Nanobody variants against a Legionella ankyrin repeat protein

The starting design was a 119-residue nanobody that sat on a mostly helical face of its target, an ankyrin repeat protein from Legionella. Every structure and binding outcome here was computed, not measured.

Target sequence: MYTRARFGKELKERVSFQEDIRKIAAWAHEVYIEGSPDQDVEFLRILLILNKMEDGPEFSICFKRLNEIADDLIAGKRNINMDY

Starting binder: QVQLAETGGGLVQPGGARTLSCAASESISSLILIGWYRQAPGKPRELVAEIIRTGSTEYGDSLKGRFTISRDNAANTVNLQMNNLAPEDTALYYCNAFDRRGGRVYEYWGQGTQVTVSS

Predicted starting complex, target first:
């Protein structure tokens, strides 16, 4: 099961070697399917937004912003800004 | 495509209350996540409240306790009850929703409804 912090650490690693955005999006979908903590509605929304990145470049989030999102997840920040 | 329509905005006095409603062109039970956001002039859009199909909710940090999100299956709306409104709550309030079909995630936004709290 993925927690915010575990997801954030793995996202940061994938960003650090510039993994293909569509692979990061597919991974977010796999995390969503596997199930996140039941009460973490914001985390579920973040996974949906990241999964949407595979739909086209207009939905892509740049690596700099993905790294910031990863840091926020690791830190346990709430109400993370997903506007890009 | 799902269309979202917000109603319930308007002028309200400080300390007042107001309920916003978000109606969807399809059953709200088919949507994964429905939420309310707001944007004041010159500020970024921020989360107010969101609710998933199972009923779990999330609120913006500064808004929890005054605002309540709920589903109304009979009316096919997701409602935002706002209490003890203050001038800093003045903003354009948007409904947002996520759906999944054909293995793809779709995101929808309404046009927004203005809430103005007179000072």

Numbering runs sequentially along each chain, not by an antibody scheme. At the centre, the binder's I32 and L33 in CDR1 and F98 in CDR3 covered the target's R45, L48 and I49. In CDR2, E50 and E58 formed salt bridges with target R45 and R78, respectively. Further along CDR3, R100 hydrogen-bonded to target H29 and N51, while R104 and E107 paired with target D55 and K52. This design was the first running best, and a variant's mutations were carried forward only if they improved the prediction.

1. Following F to I at position 98 and R to L at position 100, the binder was predicted to bind far more weakly. These CDR3 residues had supplied the central aromatic ring and hydrogen bonds to target H29 and N51. The variant could not be placed reliably on the target, so its contacts offered no explanation.

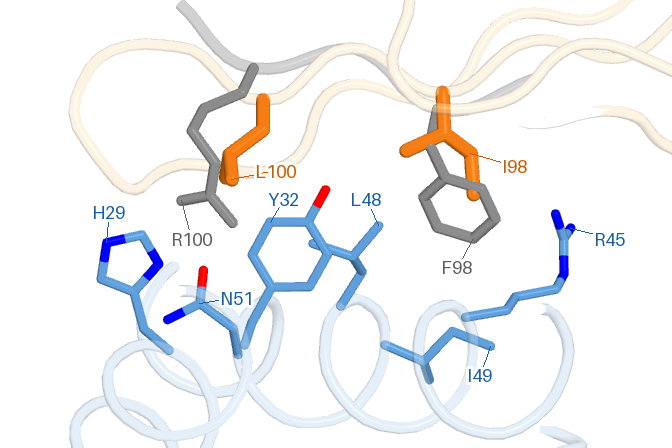
The mutations F to I at 98 and R to L at 100, with old side chains gray, new ones orange, and target residues including H29, L48 and N51 blue. Dashes in these pictures mark polar contacts in a single prediction; the text goes by what most predictions agree on, which may be fewer bonds.

2. The modelled complex suggested that F to I at position 98 alone loosened binding versus the running best. Isoleucine still touched target R45 and L48 but missed I49, and the salt bridges to target D55 and K52 disappeared. A ring probably spanned this patch better than a short, branched side chain.

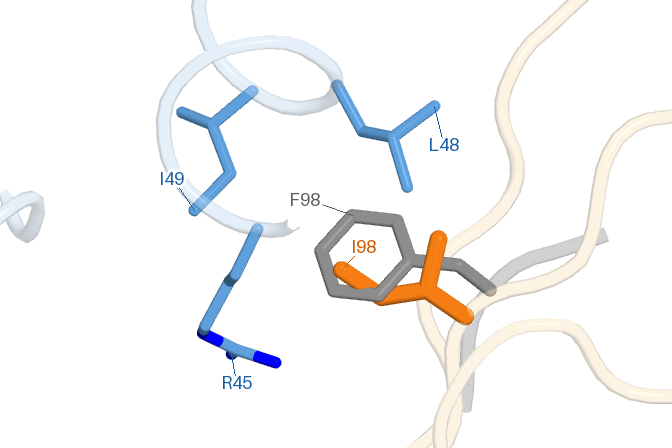
F to I at 98, beside target R45, L48 and I49.

3. In the presence of T to S at position 57 and F to W at position 98, predicted binding was enhanced. Tryptophan lay against the target's hydrophobic L48 and I49, though no longer R45, while position 57 in CDR2 only grazed target V41 either way. The broader ring may have helped, but neither mutation was tried alone. Both entered the running best.

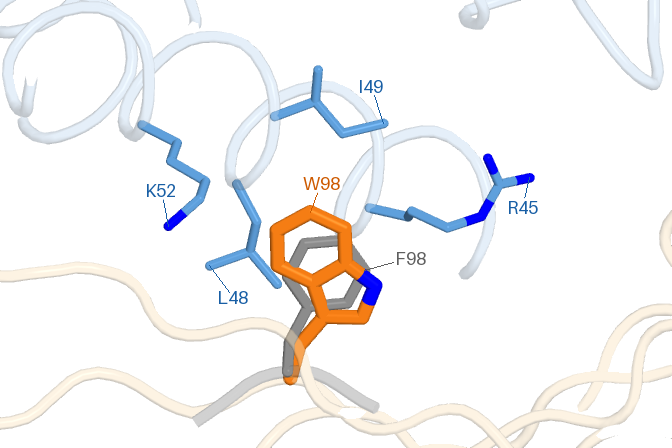
F to W at 98, beside target R45, L48, I49 and K52.

4. With I to E at position 32 and L to F at position 33 installed, the nanobody was expected to be a far inferior binder. In CDR1, glutamate left target L48 and hydrogen-bonded to target Y32. Phenylalanine pressed on target V41, L44, R45 and L48, where leucine had met only R45, so wider contact did not mean a better fit.

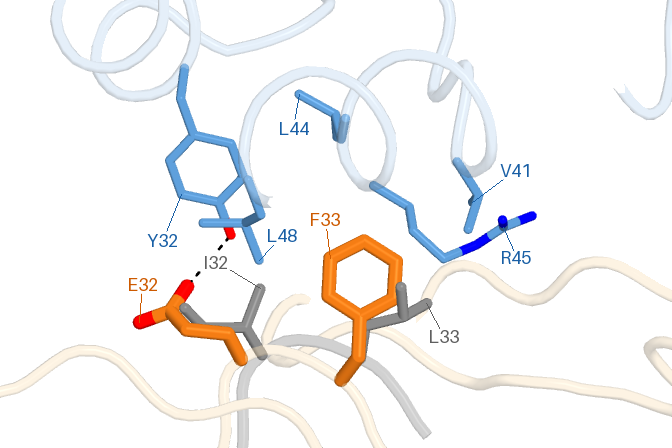
I to E at 32 and L to F at 33, beside target Y32, V41, L44, R45 and L48.

5. Following I to E at position 32 alone, the binder was predicted to bind about as strongly as before. The hydrogen bond to target Y32 apparently offset the lost hydrophobic contact with target L48. The mutation was set aside, and suspicion for the previous result fell on phenylalanine.

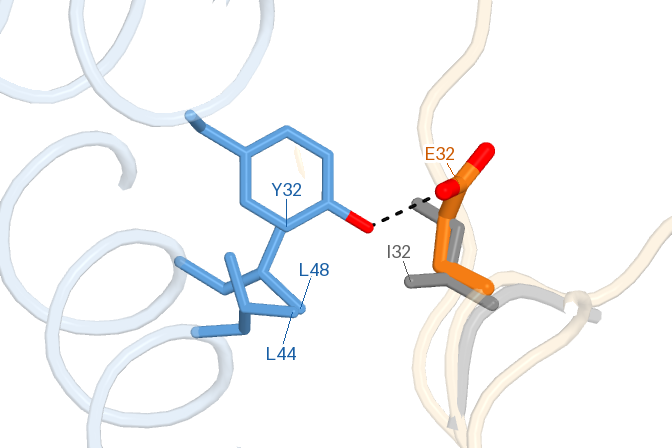
I to E at 32, beside target Y32, L44 and L48.

6. The model suggested that E to N at position 58 tightened binding. This CDR2 glutamate had formed a salt bridge with target R78, but it also sat near the target's acidic D40 and E42. Asparagine stayed against target V41 and hydrogen-bonded to target N79. Shedding the repulsion while remaining polar probably outweighed the lost bridge, and this became the running best.

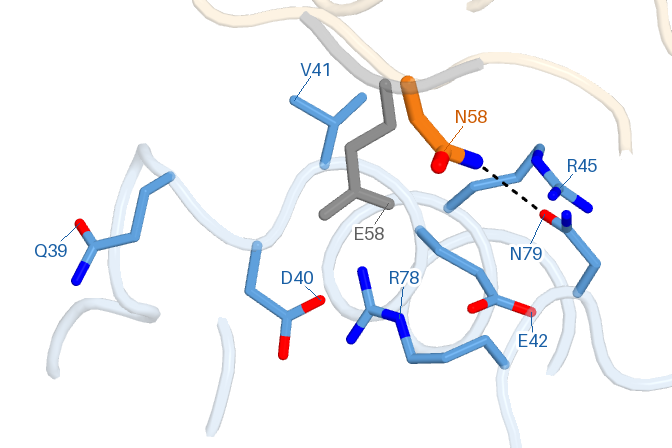
E to N at 58, among target D40, V41, E42, R78 and N79.

7. In the presence of L to F at position 33, modelled binding appeared greatly diminished. The ring again spread from target R45 onto V41, L44 and L48, while binder S56 and N58 lost hydrogen bonds to target D38 and N79. It was probably too bulky here and nudged the binder out of position.

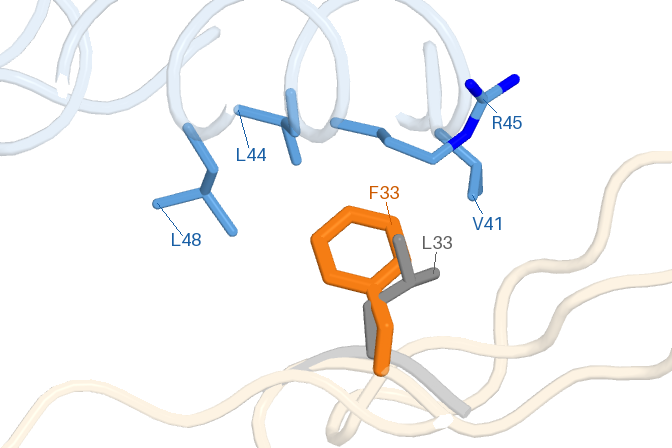
L to F at 33, beside target V41, L44, R45 and L48.

8. With L to P at position 33, S to Y at 56, S to A at 57 and R to K at 100, the prediction was an inferior binder. Tyrosine rested on target D38 and Q39 without serine's hydrogen bond, and lysine lost arginine's bond to target H29. Proline and alanine preserved the old contacts, but binder I32 came away from target Y32 and L48. Any of these losses could have contributed.

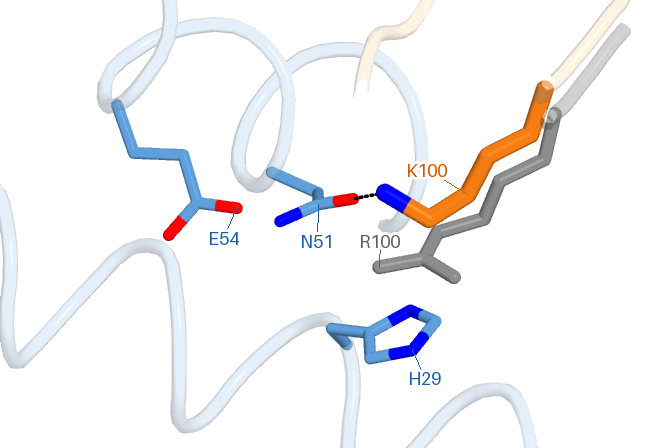
R to K at 100, beside target H29, N51 and E54.

9. The modelled complex suggested that W to Y at position 98 left binding essentially unchanged. Tyrosine held on to target L48 and I49 and added R45, although binder S56 lost its bond to the target's D38 backbone. Either ring seemed able to cover the patch, and tryptophan stayed.

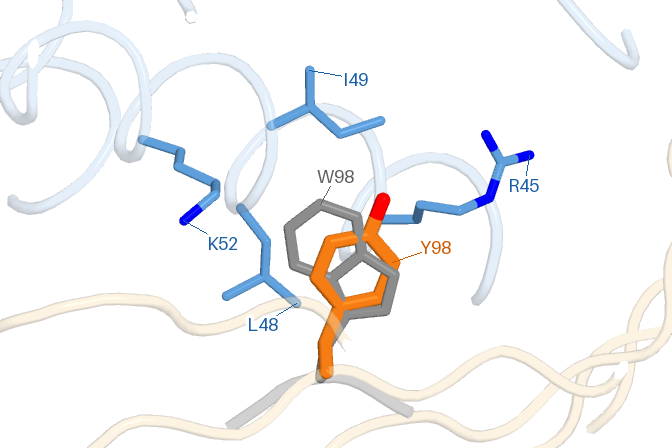
W to Y at 98, beside target R45, L48, I49 and K52.

10. In the presence of S to A at position 56, W to F at 98, R to M at 100 and V to T at 105, predicted binding appeared unaffected. Alanine and methionine gave up hydrogen bonds to target D38, H29 and N51, while phenylalanine still covered the central patch. Threonine in CDR3 bonded to target N51, and the salt bridges to target D55 and K52 returned. Gains and losses plausibly cancelled.

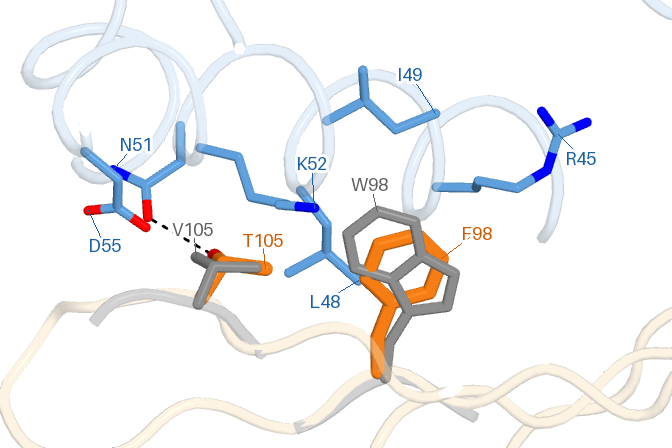
V to T at 105 and W to F at 98, beside target L48, I49, N51 and K52.

11. With E to N at position 50, S to R at 56, Y to R at 59 and W to F at 98, a far poorer binder was predicted. Phenylalanine kept target L48 and I49 covered, but position 50 lost its salt bridge to target R45. Hydrogen bonds to target D38 and N79 also vanished. That pointed toward the CDR2 mutations, without singling one out.

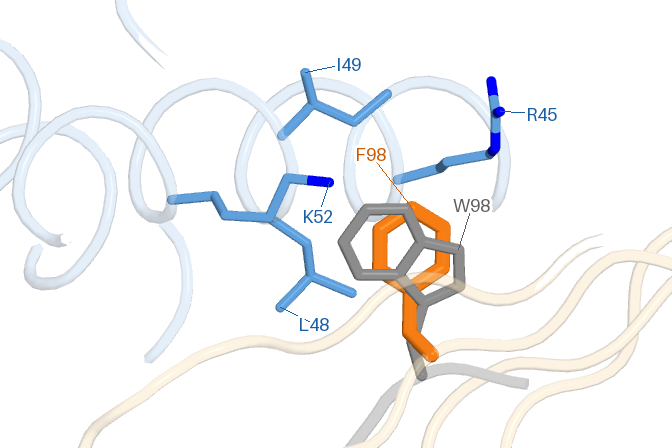
W to F at 98, beside target R45, L48, I49 and K52.

12. Following L to I at position 33 and S to N at position 56, the binder was predicted to bind more strongly. Isoleucine reached beyond target R45 to L44 and L48, and asparagine preserved the bond to the target's D38 backbone. Extra hydrophobic contact without a ring's bulk was a plausible reason, though the mutations were not separated. Both joined the running best.

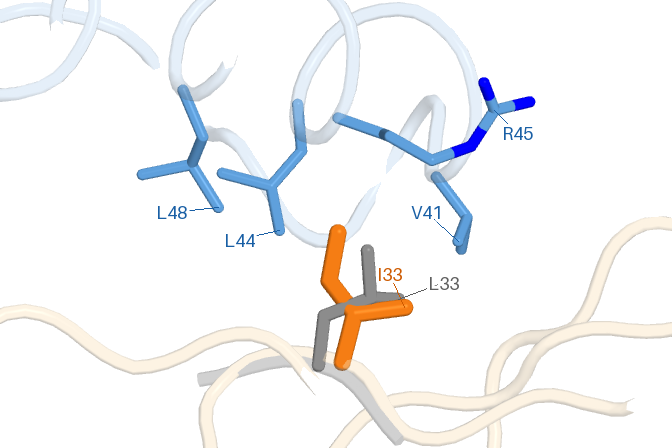
L to I at 33, beside target V41, L44, R45 and L48.

13. The model suggested that S to A at position 29, I to E at 32, T to S at 54 and D to S at 99 together tightened binding. Glutamate traded target L44 and L48 for a hydrogen bond to target Y32, and binder S54 and N56 gained bonds to target Q39. Binder positions 29 and 99 made no lasting contact before or after. The added polar contacts may have helped, although glutamate alone had earlier made little difference. All four were carried forward.

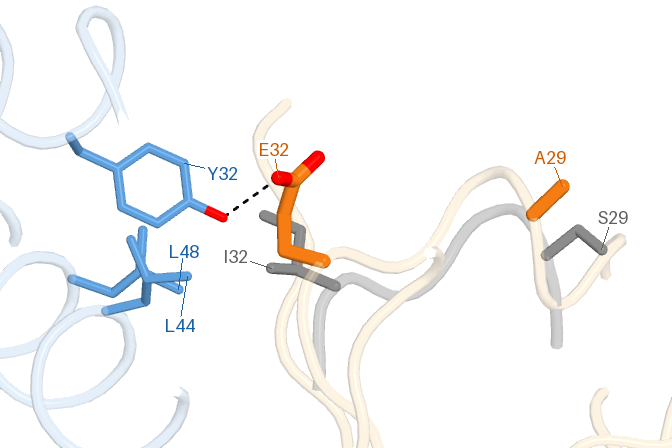
I to E at 32 and S to A at 29, shown with target Y32, L44 and L48.

14. In the presence of S to Y at position 54, N to H at 56, N to L at 58 and Y to N at 59, computed binding fell sharply. The old CDR2 residues had hydrogen-bonded to target D38, Q39, R78 and N79. Their replacements made none of those bonds, and positions 58 and 59 drifted out of contact, suggesting that this polar network mattered.

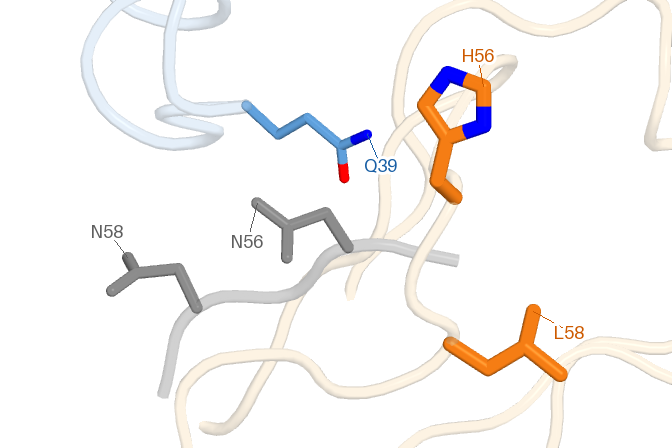
N to L at 58 and N to H at 56, shown with target Q39 and the old binder laid onto the new pose.

15. With N to M at position 56 and Y to T at position 59, the nanobody was expected to be a roughly equivalent binder. Methionine lay against target Q39 without asparagine's hydrogen bonds, and binder positions 58 and 59 lost their bonds to target N79. The network apparently tolerated partial loss.

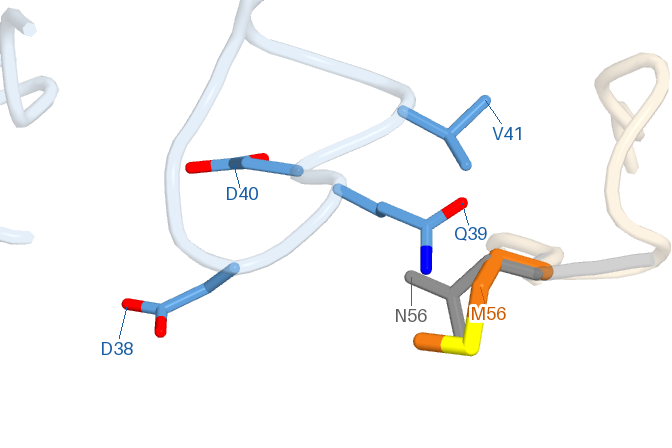
N to M at 56, beside target D38, Q39, D40 and V41.

16. Following S to G at position 57 and Y to I at position 106, predicted binding was about as strong as before. Old and new residues alike only brushed target V41 and K52, respectively, so there was probably little to gain or lose.

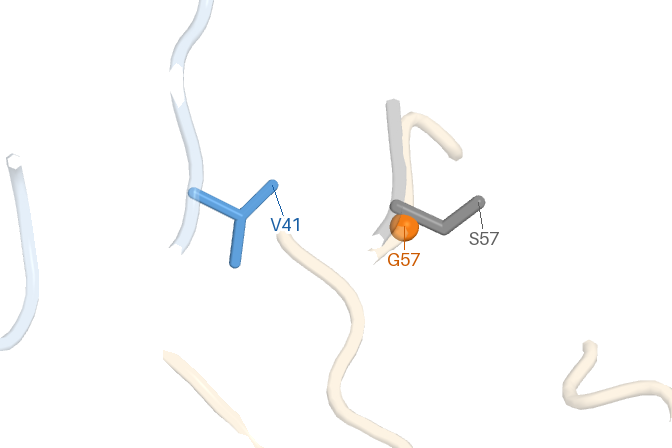
S to G at 57, beside target V41.

17. The modelled complex suggested that S to V at position 54 and G to R at position 103 did not appreciably change binding. Valine replaced a hydrogen bond to target Q39 with simple packing. In CDR3, where glycine had hardly met the target, arginine reached target A26, H29 and N51 and formed a salt bridge with target E54. The contacts did not explain why this brought no gain.

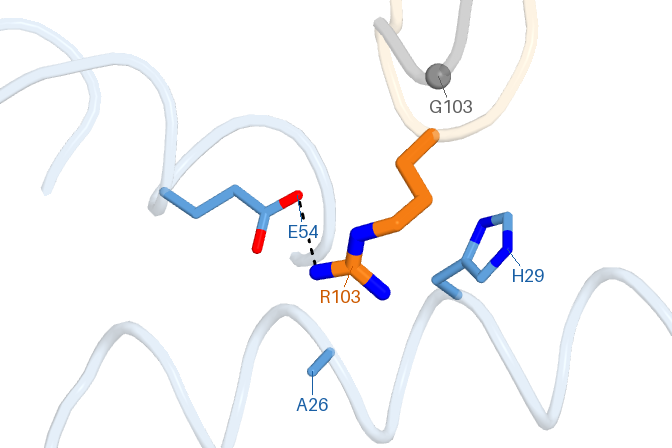
G to R at 103, beside target A26, H29 and E54.

The overall best was variant 13, which had a confidently modelled interface and was predicted to bind far better than the start. Its new residues were A29, E32, I33, S54, N56, S57, N58, W98 and S99.

Final binder: QVQLAETGGGLVQPGGARTLSCAASESIASLEIIGWYRQAPGKPRELVAEIIRSGNSNYGDSLKGRFTISRDNAANTVNLQMNNLAPEDTALYYCNAWSRRGGRVYEYWGQGTQVTVSS

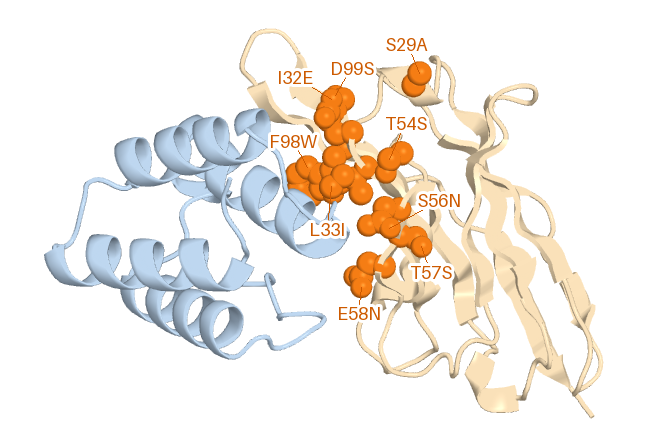
The whole final complex, with the target pale blue, the binder pale orange and side chains that differ from the start as orange spheres.

So what did this target want? At the centre, the predictions favored an aromatic residue at binder position 98, such as tryptophan or tyrosine, over target L48 and I49, and a medium-sized aliphatic residue at binder position 33. Around that core, they favored neutral, polar asparagine at 58, within a CDR2 that hydrogen-bonded to the target loops around Q39 and N79. The best design also kept E50 paired with target R45 and R100 bonded to target H29, though neither was tested alone, while binder positions 57 and 106 seemed tolerant. The predictions argued against phenylalanine at 33, isoleucine at 98, a negative charge at 58, and stripping away CDR2's polar contacts wholesale.